Nanobody substitutions at the interface with ribonuclease VapC

The target is ribonuclease VapC from Gammaproteobacteria, possibly a single domain of it: MGLIIDTNVFIDAENGRLELGAIPVLQTEPVFIPAITVSELLTGVKLAKTPEEYMHRHAYAESILNSIPVLDFDTEVARTYAELYAQALGQQRRSNLNVHDLQIAATALVQGYSILTTNVDDFKGVPGVRLVSPYALQGNTIHEDQASYSQSS

The starting nanobody, numbered sequentially along its chain, is: QVQLQESGGGLVQAGGSLRLSCAASGSTKRFSKNGWYRQAPGKQRELLASINIFGSTNYADSVKDRFTISRDNAKNTVYLQINSLKPEDTAVYYCNSIRQRTADDSEHYWGQGTQVTVSS

Modelled complex:
């Protein structure tokens, strides 16, 4: 079973809110990142406001890109994305529409992989995706005001 | 082509220590998982330790607390520190590196091995 890591997982890890080495599913499953995550990480590098911030973000982004295989946004993914996007527009979900999340979902659907994300609600309503929350696996944050989803491990 | 080369083996007295190294060449990308195995004469190859890209390690029960795997990403090198050596640890030690292609398909690379001999 393959696992696609959403950008927000890396952001929370960089900020110290997640310890990636302690998340069991990351130790047992093959991991991948979608092409849109590459663009999001590199955009964050370019938006750094100080040289120290730039260096930190650049080193972090490069460590990810050199270690985790990237899944391309090719024609098959684009066809799947078009169906998801048309469905979202037909449902008039403009206020909740996130084209980056739809690209991640399309990539996951084409590959048959699960998505690891800090906010499973971002993908609610996308048919067929499997979602895993890293916070549900990190101990005692599960039982409080977090929206409940089945987790896999 | 990716090549792995082990070093650091040799003859050591019981109770001693060695540090094995596995240097990778011919690769432009890092590996998703690295491991150390050993094979004694007449026995099956045995996984001893592994380390993934997130730094999480795993050890066989037989070597837990005596062996430590580590990685230096800048040098593209994986280490196995082997302490409190016993004659039973005598074997050829192999490094293994894995590059993930798909969820169901990975590339495995092996070194040629380094001999560790523990005398009583």

All structures and binding effects described here are computed, not measured.

1. Predicted binding improves after R101L. Arginine and leucine at this CDR3 position both only graze target F32, so contacts do not explain the gain. The variant becomes the template, the design to which later substitutions are applied and compared.

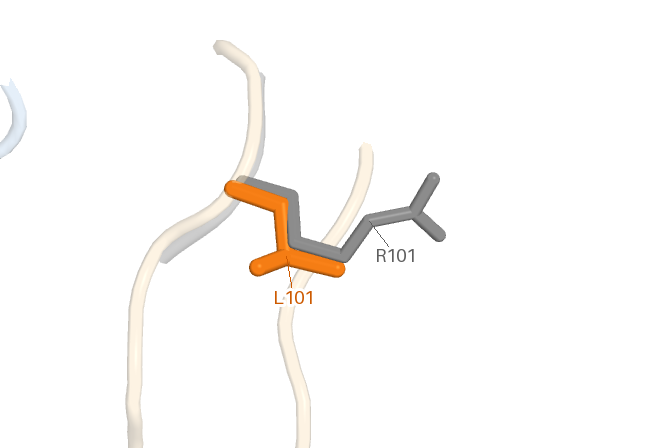
R101L has no target residue close enough to draw; close-ups show old side chains in gray, new ones in orange and target residues in blue. Each close-up shows one of several predicted models, with close polar atoms joined by dashes; the description keeps to bonds found in a majority of the models.

2. Modelled binding after T102F is weaker. The CDR3 threonine brushes target F32 and Y113, whereas phenylalanine packs against target L71 and Q111. The bulky ring may fit the loop poorly despite its new partners, and the template stands.

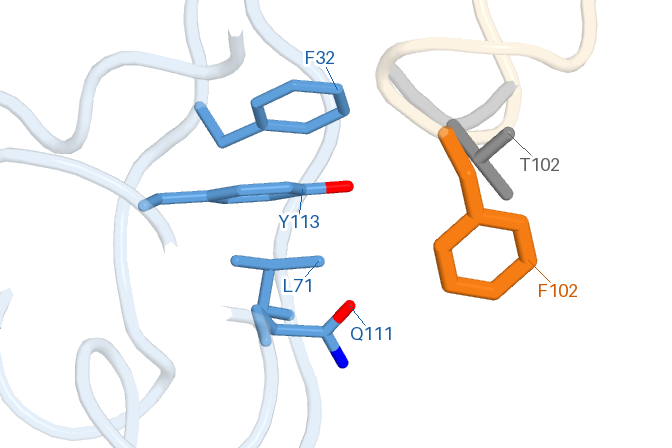
T102F is shown with target F32, L71, Q111 and Y113.

3. For R30G/K33I/I53A, the predicted effect is about neutral. CDR1 position 30 loses its backbone hydrogen bond to target N66 and its packing on target S67, while position 33 loses a faint contact with target Q27. In CDR2, alanine hardly reaches target S67 and I68, which isoleucine packs against. These contacts seem dispensable, or their loss is offset. Nothing is carried forward.

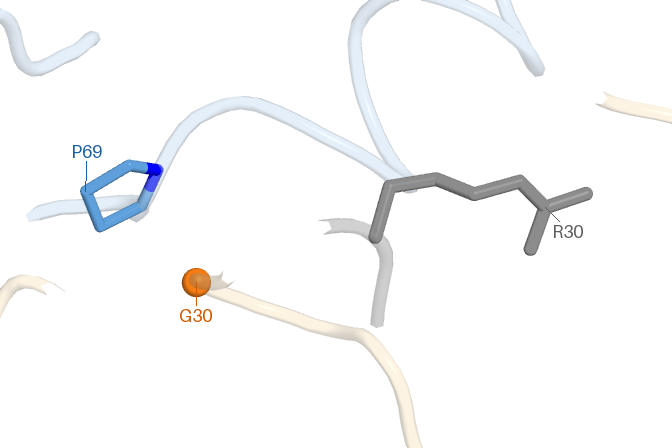
R30G is shown near target P69, with the old binder laid onto the new pose.

4. R30S/T102S/A103S is expected to weaken binding. Binder S30 keeps the backbone bond to target N66 and packs there instead of on S67, while both CDR3 serines preserve the earlier contacts, including those with target Y113. So little change leaves the loss unexplained, and the template is retained.

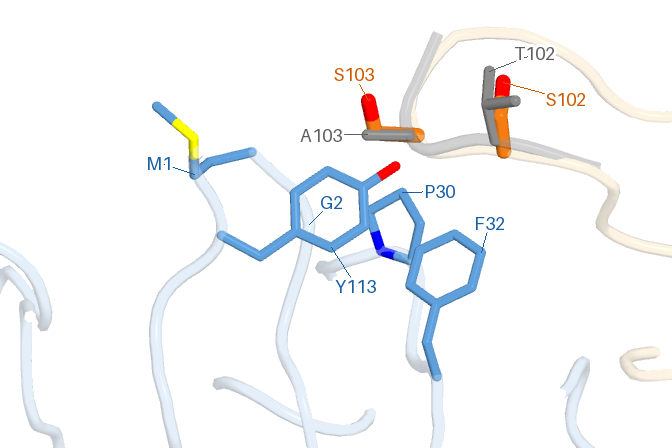
A103S and T102S are shown with target M1, G2, P30, F32 and Y113.

5. Computed binding remains comparable after H108N. Neither residue at this CDR3 position makes lasting contact with the target, which fits the outcome. Histidine is kept.

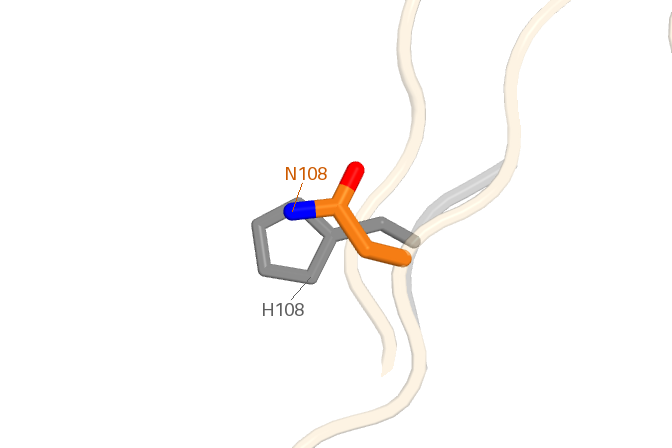
H108N is shown, with no target residue near enough to draw.

6. Binding after T28I/R30L/I53A is predicted to be stronger. Binder position 28 stays clear of the target, L30 gives up the arginine's contacts, and A53 only skims target S67. Elsewhere, binder S56 loses its hydrogen bond to target Q27, but binder S32 and framework R71 gain bonds to target S67, and framework N73 packs on target S63. The nanobody appears to settle differently against this helix, though no single substitution can be credited. All three enter the template.

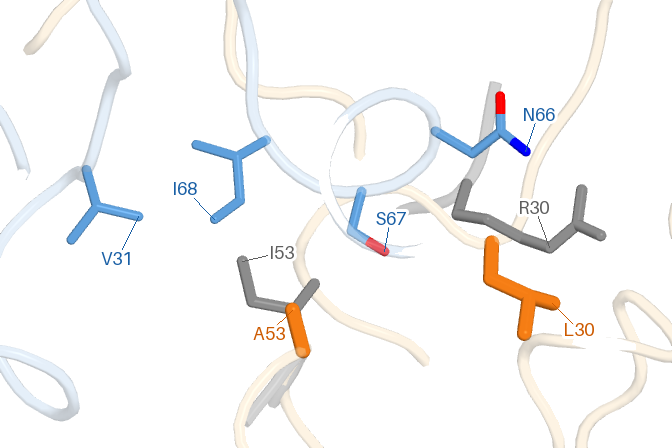
I53A and R30L are shown with target V31, N66, S67 and I68.

7. The computed outlook for K29R/L101R/S106T is strongly negative. In the template, binder K29 packs on target N66, L101 grazes target F32 and S106 makes no stable contact. The variant cannot be placed reliably and is dropped. Undoing R101L plausibly contributes, but the other substitutions may too.

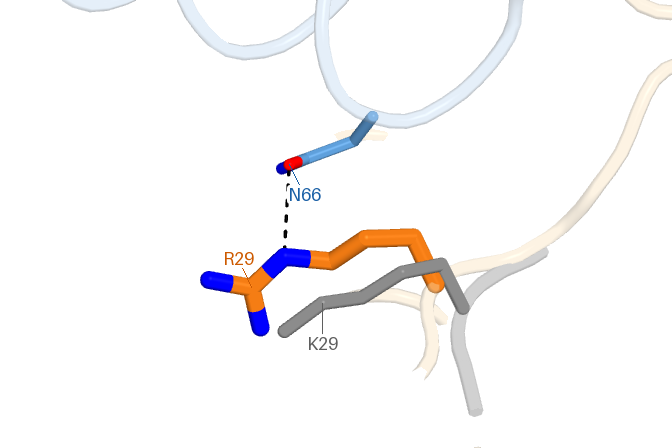
K29R is shown with target N66.

8. L30G/K33I/S56K is expected to strengthen binding. Binder G30 forms backbone hydrogen bonds with target L65 and N66, position 33 stays out of contact, and K56 packs on target Q27 as serine does. Binder F31 gains a backbone bond to target N66, A53 packs on target S67, and R71 shifts its bond from target S67 to the N66 backbone. Binder F54 and Q100 lose target I5 and P69, respectively. Glycine's flexibility may let CDR1 approach the helix end, but variant 3 also carries G30, I33 and A53 without benefit, so I28 or K56 presumably matters too. This variant becomes the template.

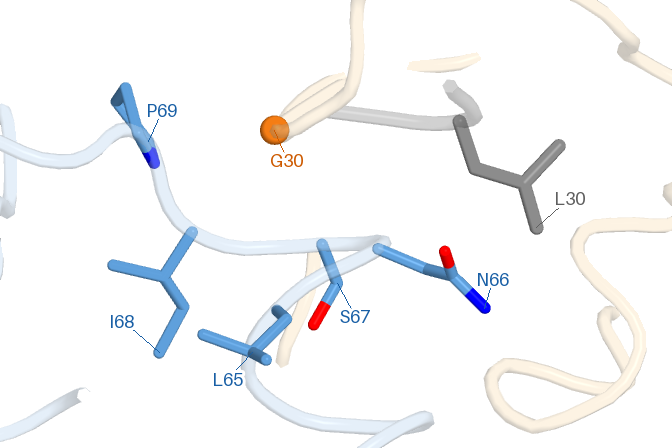
L30G is shown with target L65 through P69, the old binder laid onto the new pose.

9. Predicted binding deteriorates sharply after F31P. Binder F31 bonds to target N66 through its backbone, whereas the variant has no dependable pose. Proline lacks an amide hydrogen and restricts the chain, either of which could disrupt this CDR1 pairing. The substitution is rejected.

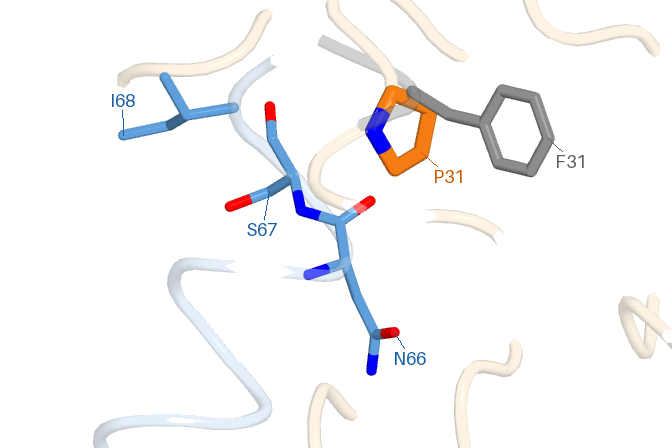
F31P is shown with target N66, S67 and I68, the variant laid onto the earlier pose.

10. Modelled binding after F31T/N52S/L101I is much weaker. Each new residue keeps its predecessor's contacts: T31 with target N66, S52 with target Q27 and I101, faintly, with target F32 and L71. However, framework R71 loses its bond to target N66, and framework A74 its packing on target A59. An indirect shift of the binder may be responsible. The template stands.

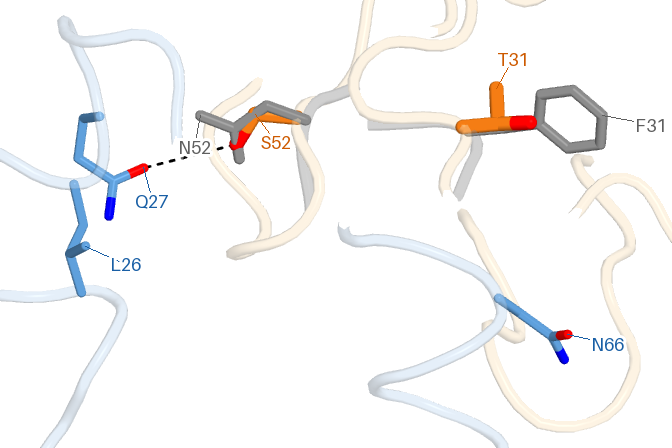
F31T and N52S are shown with target L26, Q27 and N66.

11. For F31M/N52L/F54H, the predicted effect is heavily unfavorable, and no credible pose emerges. Leucine cannot reproduce the side-chain hydrogen bond from binder N52 to target Q27, and histidine is more polar than F54, which lies against target L20, L26, V31 and I68. Either change could be costly, as could replacing F31. None is kept.

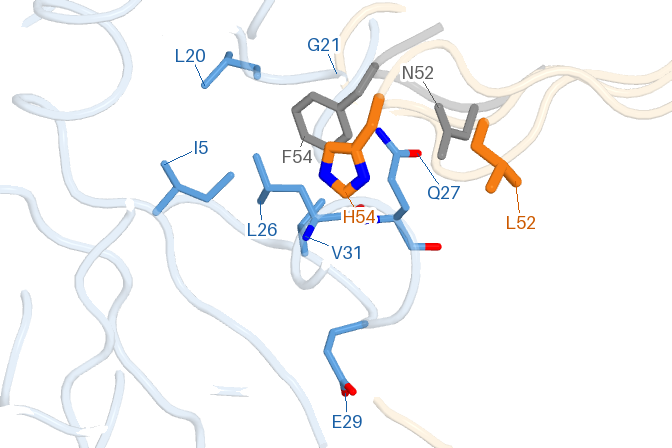
F54H and N52L are shown with target I5, L20, L26, Q27 and V31, the variant laid onto the earlier pose.

12. A103L is expected to weaken binding greatly. The CDR3 alanine packs on target P30 and Y113 and bonds to Y113 through its backbone. With leucine, the complex cannot be modelled with confidence, suggesting too little room for a larger side chain. Alanine stays.

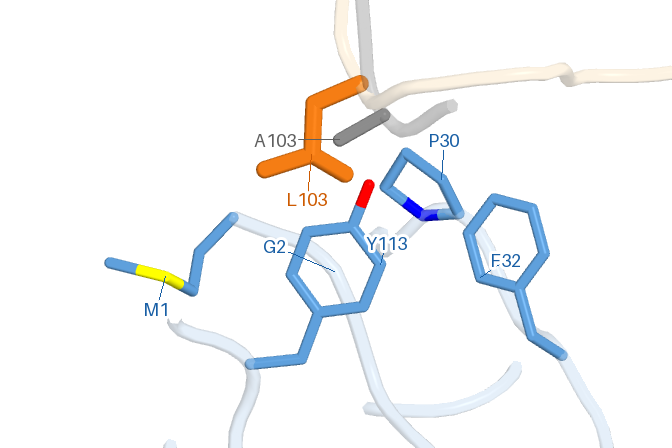
A103L is shown with target M1, G2, P30, F32 and Y113, the variant laid onto the earlier pose.

13. Computed binding falls steeply after F31H/A53M/A103W, again without a reliable pose. The template uses these positions to engage target N66, S67 and Y113, respectively. Given variant 12, crowding by tryptophan is a plausible cause, although it is not isolated. The variant is discarded.

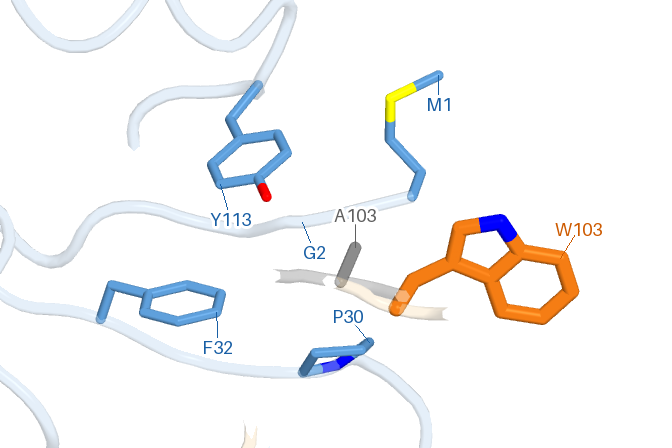
A103W is shown with target M1, G2, P30, F32 and Y113, the variant laid onto the earlier pose.

14. Binding after K29R/G30R/A53I is predicted to be far weaker. Binder R30 packs broadly from target L65 to V70, and I53 adds contact with target I68. Yet position 29 loses its salt bridge to target E62, binder F31 and R71 lose their bonds to target N66, and R71 no longer packs on target S67. The larger side chains may displace this polar network. The template is unchanged.

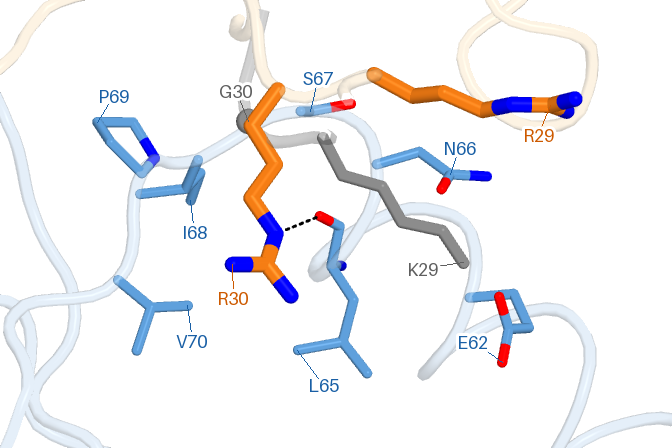
G30R and K29R are shown with target E62 and L65 through V70.

15. The modelled outlook for F54W is strongly negative. Tryptophan keeps all the phenylalanine's hydrophobic partners, adds target I5 and hydrogen-bonds to the target L26 backbone. These contacts do not explain the loss, although the larger ring might strain the fit. Phenylalanine is retained.

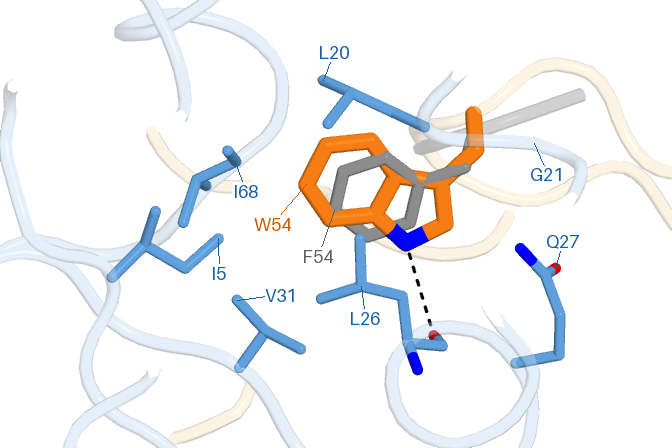
F54W is shown with target I5, L20, L26, V31 and I68.

The best design overall is variant 8, which carries T28I/R30G/K33I/I53A/S56K/R101L. It has a confidently modelled interface and is predicted to bind far better than the starting nanobody. Its sequence is: QVQLQESGGGLVQAGGSLRLSCAASGSIKGFSINGWYRQAPGKQRELLASINAFGKTNYADSVKDRFTISRDNAKNTVYLQINSLKPEDTAVYYCNSIRQLTADDSEHYWGQGTQVTVSS

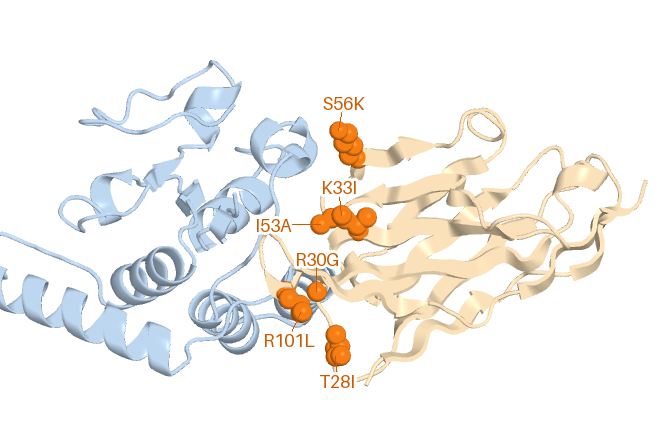
The final complex shows the target in pale blue, the binder in pale orange and side chains differing from the start as orange spheres.

Against this target, the predictions favor a CDR1 backbone that pairs with target L65 and N66, with glycine at binder position 30, phenylalanine at 31 and lysine at 29 reaching target E62. Framework R71, N73, A74 and N76 support the same helix. In CDR2, they favor a small A53 against target S67, a hydrogen-bonding N52 and a packing K56 at target Q27, and phenylalanine at 54 on the hydrophobic patch of target L20, L26, V31 and I68. Several of these preferences rest on combined substitutions. In CDR3, they favor Q100 against target P30 and F32, leucine over arginine at 101, and a compact A103 beside target Y113. They disfavor proline at 31, tryptophan at 54 and bulky residues at 102 or 103, and additional contacts alone do not signal stronger predicted binding.